# A minibinder against a COQ10 START domain

The binder covers a target helix with exposed nonpolar side chains, along with a neighboring strand and loop that mix aromatic and charged groups. This surface belongs to a coenzyme Q-binding protein COQ10 START domain-containing protein from Alphaproteobacteria. Every structure and binding outcome here is computed, not measured.

Target sequence: MSAEHVERMRLRYRPDDLFELVSDVRRYPDFIKPITAMRITQDDVRDGVGELVAEARIRFKFVREGFTTRVTLDKSARTIDVTYLSGPFHDLANHWRFHELEDGSTLVDFWIRYGFKNPVLQMLLDGNRSRAIRYLISAFEDEAANRYQQVGAQEFDLGPALAALPEPSGASA

Starting binder: DKLVERMKKELKKQNRRELERVAIMILFLLEEETGEEAKAAKKGVKIGLSGEDEDSRKALVKAYEYIRKNLEER

The binder has 74 residues and four helices, with helices 1 and 2 supplying most of the starting interface. Each trial makes several replacements in the incumbent, the best design so far.

## The central helix and its surroundings

Trial 1 changes Arg6 to Lys, Ile26 to Tyr and Glu32 to Trp. The old residues touch target Met123, Leu124 and Tyr135 respectively, and Glu32 also forms a salt bridge with target Arg131. The result is a looser predicted binder than the incumbent. No reliable pose emerges, so the lost charge pair and added bulk are only possible causes.

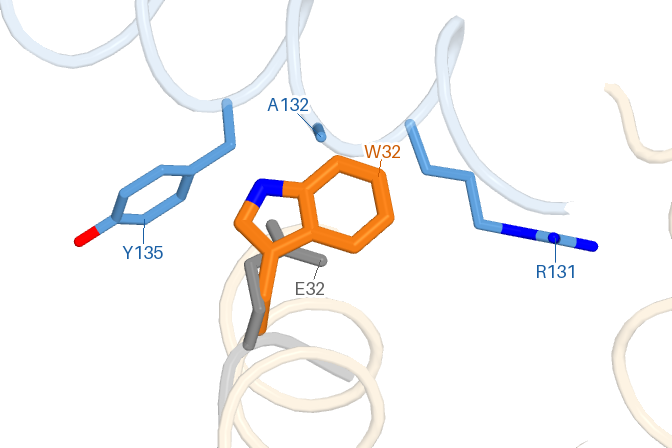
Glu32 to Trp near target Arg131, Ala132 and Tyr135, with the old side chain gray, the new one orange and target residues blue. Dashes in these pictures mark polar contacts in a single prediction; some don't hold up in repeat predictions, and the text doesn't count them.

Trial 2 changes Leu27 to Trp, Glu33 to Tyr and Leu60 to His. Leu27 rests on target Phe60 and Lys61, while the others only graze the target helix. Per the model, these replacements probably impair recognition. The variant's placement is uncertain, though tryptophan may be too large for the leucine's space.

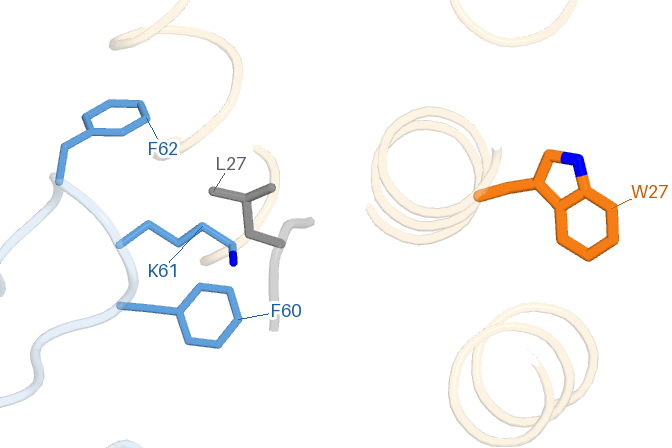
Leu27 to Trp, overlaid on the incumbent's pose, beside target Phe60, Lys61 and Phe62.

Trial 3 changes Leu11 to Phe and Arg21 to Phe. Leu11 touches target Val120, and Arg21 lies against target Pro88 while pairing with target Glu65. With these replacements, the binder is predicted to hold the target less firmly. No new contacts can be trusted, but phenylalanine cannot make the arginine's salt bridge, which may contribute.

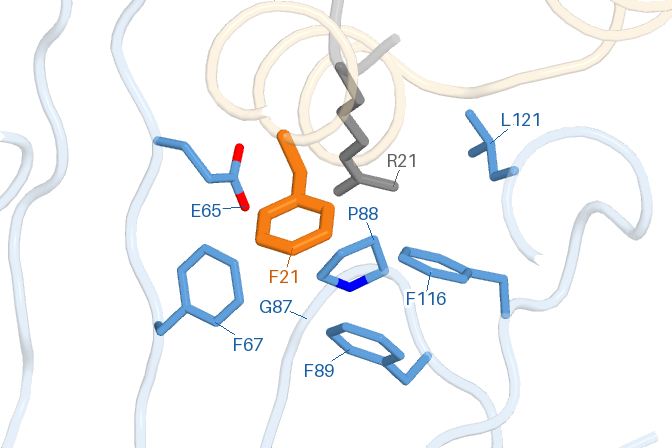
Arg21 to Phe among target residues including Glu65, Pro88 and Leu121.

Trial 4 changes Glu20 to Lys, Met25 to Ser and Tyr64 to Arg. Glu20 touches target Val63, Met25 sits among target Phe116, Leu121 and Leu124, and Tyr64 brushes target Phe62. The predicted effect on binding is detrimental. The pose is unresolved; plausibly, a small polar serine covers the nonpolar cluster poorly.

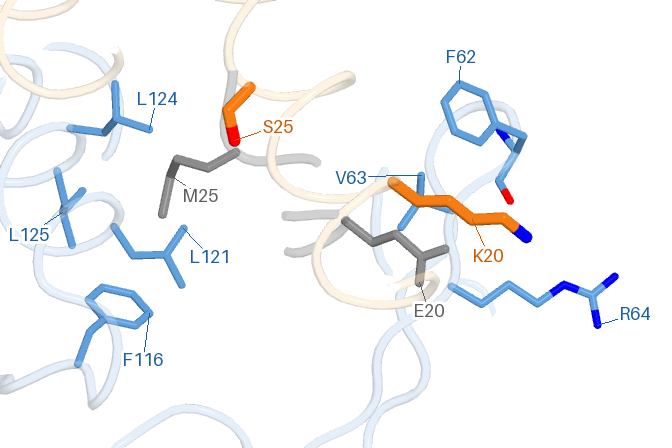
Met25 to Ser and Glu20 to Lys, overlaid on the incumbent's pose, near target Val63, Phe116, Leu121 and Leu124.

Trial 5 changes Val22 to Ala and Phe28 to Trp, both in helix 2. Val22 presses on target Val120 and Leu121, and Phe28 on target Pro34 and Tyr135. The result is a far tighter predicted binder, which becomes the incumbent.

The pose shifts. Trp28 lies on target Ala132 and Tyr135, Ala22 only skims the target, and the backbone of binder Leu29 hydrogen-bonds to target Arg131, although binder Arg17 loses its salt bridge. The smaller alanine may let the helices settle together while the broad indole ring covers more surface. Neither replacement can be credited alone.

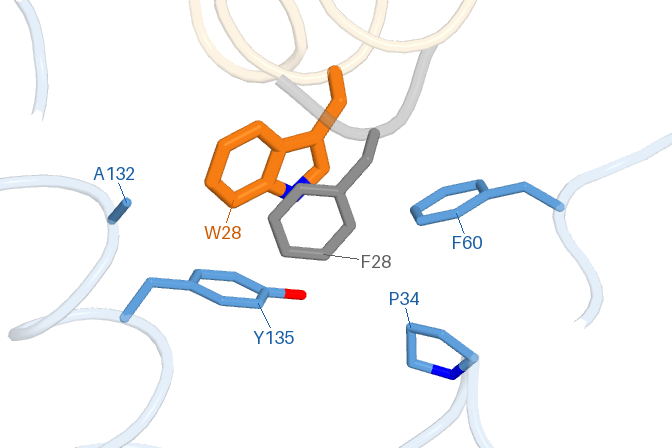
Phe28 to Trp with target Pro34, Phe60, Ala132 and Tyr135.

## Between the target's strand and helix

Trial 6 changes Gln14 to Leu and Ile24 to Ala. Gln14, in a loop, hydrogen-bonds to target Asn118 and touches target Val120; Ile24 meets target Phe60 and Val63. Per the model, the pair probably impairs recognition severely. Leu14 keeps its neighbors but loses the hydrogen bond, while Ala24 contacts target Phe62 and Val63. The missing bond is a plausible cost, though it is not isolated.

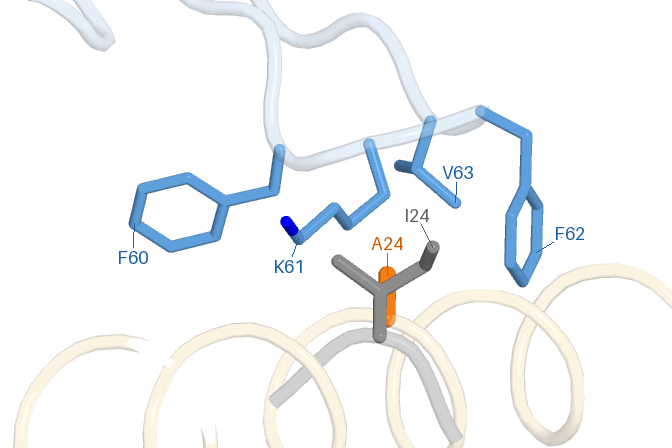
Ile24 to Ala beside target Phe60, Lys61, Phe62 and Val63.

Trial 7 changes Arg21 to Gln and Ala22 to Val. In the incumbent, Arg21 touches target Val63, hydrogen-bonds to the backbone of target Arg64 and pairs with target Glu65; Ala22 skims the target helix. With these replacements, the binder is expected to hold the target far less firmly. Gln21 scarcely reaches the target, and Val22 again presses on target Val120 and Leu121. Losing the link to the strand and restoring bulk may both hurt.

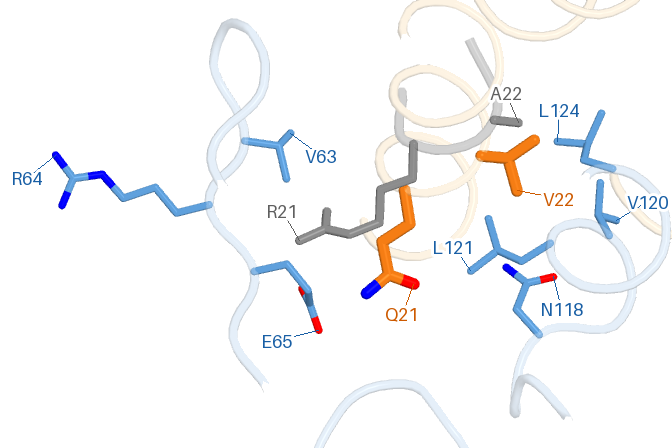
Arg21 to Gln and Ala22 to Val near target Arg64, Glu65, Val120 and Leu121.

Trial 8 changes Leu3 to Ala, Arg21 to Gln and Glu72 to Phe. Leu3 grazes target Met123, Arg21 holds the strand, and Glu72 touches target Gly127 and hydrogen-bonds to target Asn128. The computed effect on binding is strongly detrimental. In a shifted pose, Ala3 has no stable contact, Phe72 moves to target Phe62, and Gln21 hydrogen-bonds to target Glu65 and Asn118. A neutral amide may be a poor substitute for arginine here.

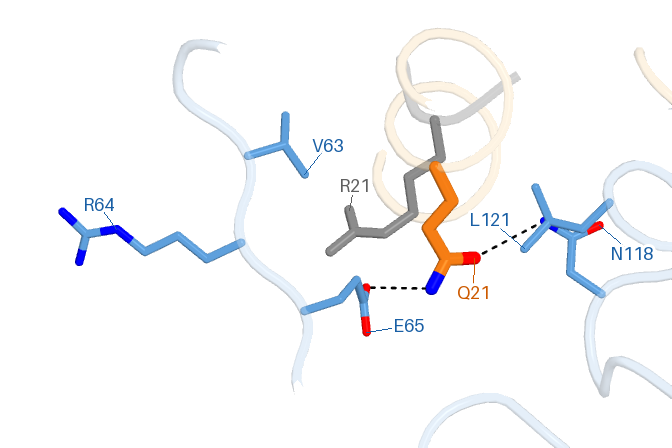
Arg21 to Gln near target Glu65, Asn118 and Leu121.

Trial 9 changes Met7 to Trp and Met25 to Val. Met7, in helix 1, covers target Val120, Met123 and Leu124, and Met25 meets target Phe116, Leu121 and Leu124. The result is predicted to bind about as tightly as the incumbent, which stays. Trp7 keeps the same partners and adds a hydrogen bond to the backbone of target Val120, while Val25 touches target Leu124 and Leu125. Both sites may accept other nonpolar shapes, although a gain could be masking a loss.

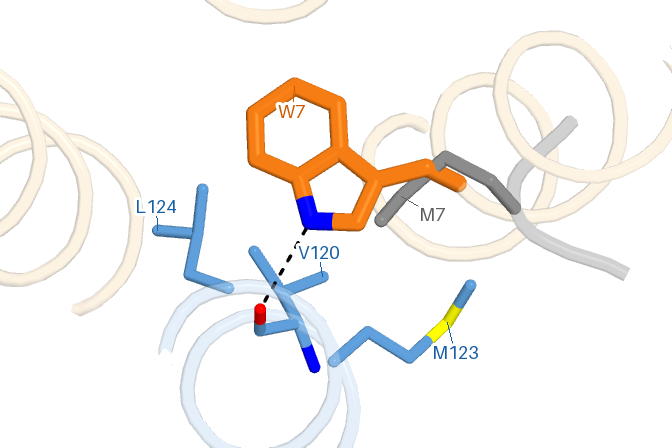
Met7 to Trp against target Val120, Met123 and Leu124.

Trial 10 changes Arg6 to Val, Arg21 to Lys and Leu49 to Tyr. Arg6 rests on target Met123, Arg21 pairs with target Glu65, and Leu49 brushes target Phe62. Per the model, the set probably impairs recognition greatly. There is no dependable pose to explain why. Lysine keeps the charge but lacks arginine's flat array of hydrogen-bond donors, so charge alone may not suffice.

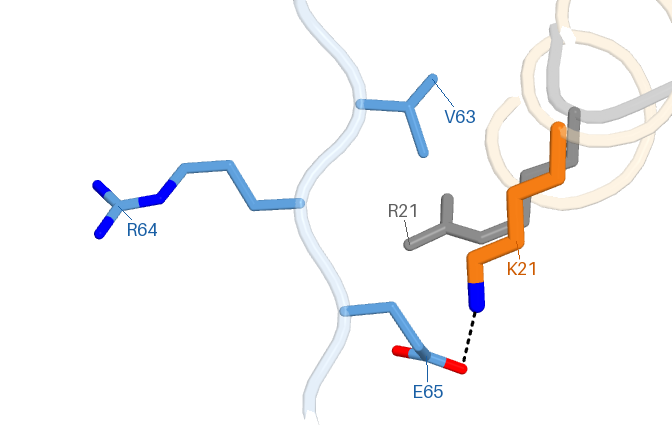
Arg21 to Lys beside target Val63, Arg64 and Glu65.

Trial 11 changes Glu20 to Asp and Arg21 to Ala. Glu20 touches target Phe62, next to the stretch that Arg21 holds. With these replacements, the modelled binder holds the target much less firmly. The pose moves, Ala21 meets target Pro88 and Phe89, and Asp20 lies on target Val63 close to target Glu65. An attraction appears to give way to repulsion between acids.

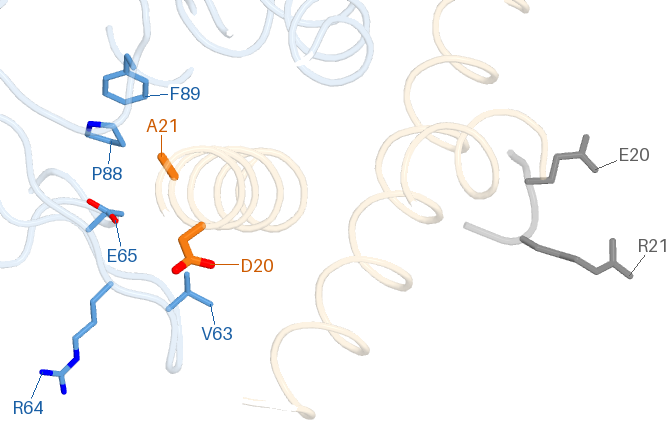
Arg21 to Ala and Glu20 to Asp, with the old binder overlaid on the new pose, near target Val63, Glu65, Pro88 and Phe89.

Trial 12 changes Glu20 to Arg, Ala22 to Leu and Leu71 to Ala. Glu20 touches target Phe62, Ala22 skims the target helix, and Leu71 touches target Arg131. The predicted effect on binding is very unfavorable. Arg20 and Ala71 make only glancing contact. Leu22 presses on target Val120 and Leu121, while binder Met25 loses target Leu124, suggesting that bulk at position 22 props the helices apart.

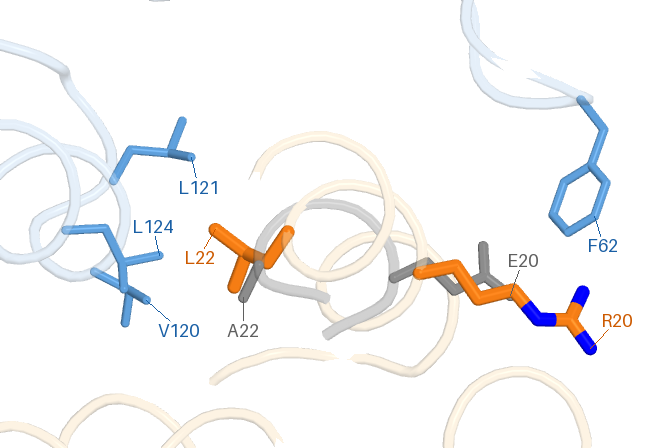
Ala22 to Leu and Glu20 to Arg near target Phe62, Val120, Leu121 and Leu124.

## The Asn128 region and the Phe62 loop

Trial 13 changes Ile24 to Gly and Glu72 to Phe. Ile24 contacts target Phe60 and Val63, and Glu72 contacts target Gly127 and Asn128. The result is a far looser predicted binder than the incumbent. Gly24 hardly reaches the target, and Phe72 finds no lasting partner. Glycine may also weaken helix 2, and phenylalanine's side chain cannot hydrogen-bond to target Asn128.

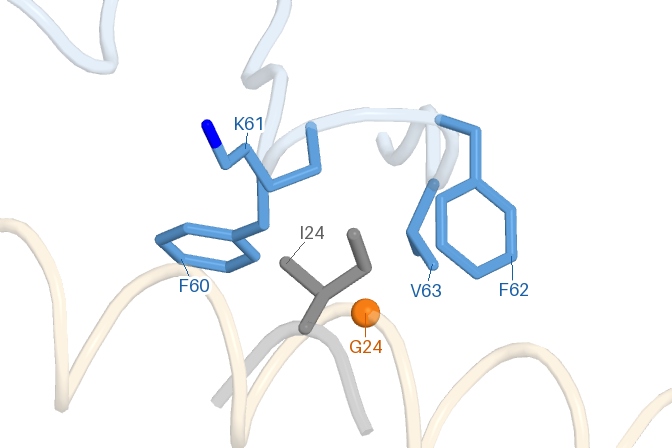
Ile24 to Gly beside target Phe60, Lys61, Phe62 and Val63.

Trial 14 changes Glu10 to Leu and Glu72 to His. Glu10 lies against target Pro119, and Glu72 hydrogen-bonds to target Asn128. Per the model, these replacements probably impair recognition sharply. The complex is too uncertain to supply a reason, though repeated losses involving position 72 suggest that its glutamate is useful.

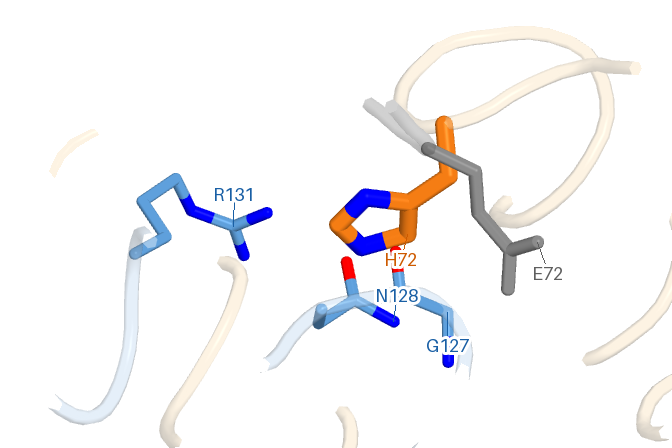
Glu72 to His, overlaid on the incumbent's pose, near target Gly127, Asn128 and Arg131.

Trial 15 changes Met7 to Trp and Leu29 to Trp. Met7 covers the start of the target helix; Leu29 touches target Leu124 and Asn128 and bonds through its backbone to target Arg131. With both replacements, the binder is predicted to hold the target far less firmly. No convincing pose results. Since Trp7 is tolerated in trial 9, albeit alongside Val25, crowding at position 29 is the likelier cause.

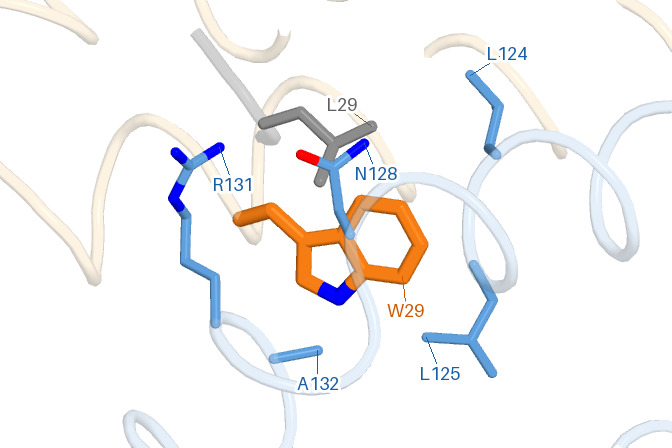
Leu29 to Trp among target Leu124, Leu125, Asn128, Arg131 and Ala132.

Trial 16 changes Gln14 to Leu and Arg21 to Glu. The old residues bond to target Asn118 and Glu65 respectively. The modelled effect on binding is strongly detrimental. The pose shifts, and Leu14 touches target Asn118 without bonding to it. Glu21 does hydrogen-bond there, but it also sits near target Glu65, where like charges probably repel.

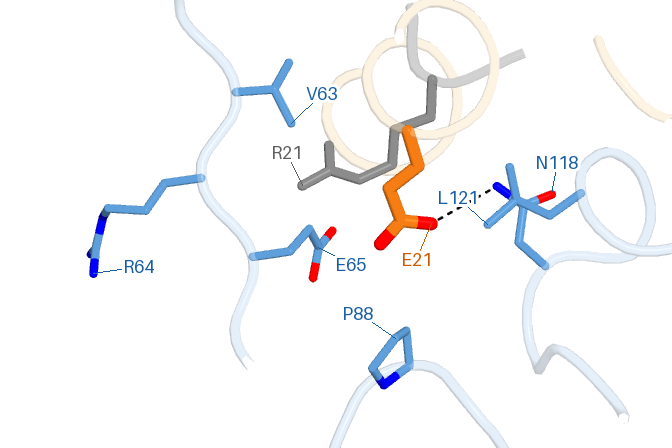
Arg21 to Glu near target Glu65, Asn118 and Leu121.

Trial 17 changes Ile24 to Ala, Lys39 to Arg and Lys58 to Glu. Ile24 touches target Phe60 and Val63, while the lysines, in helices 3 and 4, have no stable target contact. The result is a tighter predicted binder and becomes the incumbent.

Ala24 fits against target Lys61, Phe62 and Val63. Binder Leu27 gains target Phe62 and binder Glu31 pairs with target Lys61, though the backbone bond to target Arg131 is lost. Alanine may make room for the target loop, but Arg39 and Glu58, still off the interface, could help indirectly. Because Ala24 also appears in trial 6, that loss now points more toward Gln14 to Leu.

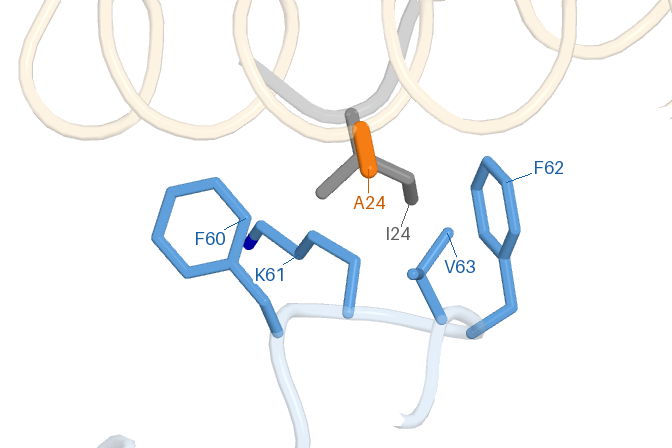
Ile24 to Ala with target Phe60, Lys61, Phe62 and Val63.

## What the target wants

The best design overall comes from trial 17 and is predicted to bind far better than the start. It carries Val22 to Ala, Ile24 to Ala, Phe28 to Trp, Lys39 to Arg and Lys58 to Glu.

Final binder: DKLVERMKKELKKQNRRELERAAAMILWLLEEETGEEARAAKKGVKIGLSGEDEDSREALVKAYEYIRKNLEER

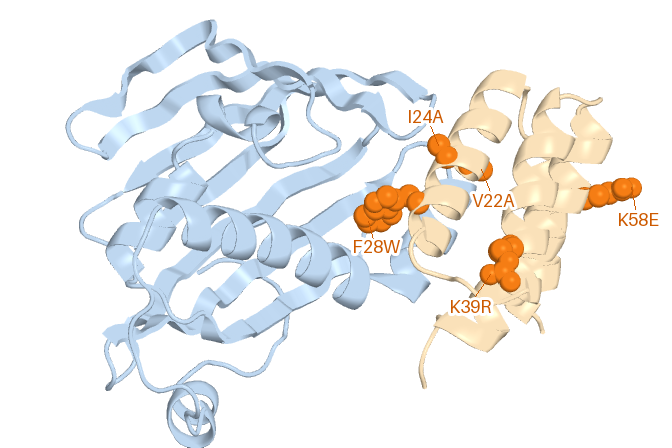
The final complex, with the target pale blue, the binder pale orange and side chains that differ from the start as orange spheres.

The predictions favor nonpolar side chains at binder positions 7, 11, 25, 26 and 29, covering the patch around target Val120 and Leu124. They also favor tryptophan at 28 against target Ala132 and Tyr135, together with alanine at 22 and 24, where the surfaces seem to need room to approach.

Around this core, they favor binder Arg21 paired with target Glu65, binder Gln14 bonded to target Asn118, and binder Glu72 bonded to target Asn128. Every variant that replaces one of these fares worse, with the most evidence for Arg21, although none is replaced alone.

With the same caution, the predictions argue against larger side chains at binder position 22, glycine at 24, serine at 25, tryptophan at 27 or 29, and an acid placed close to target Glu65.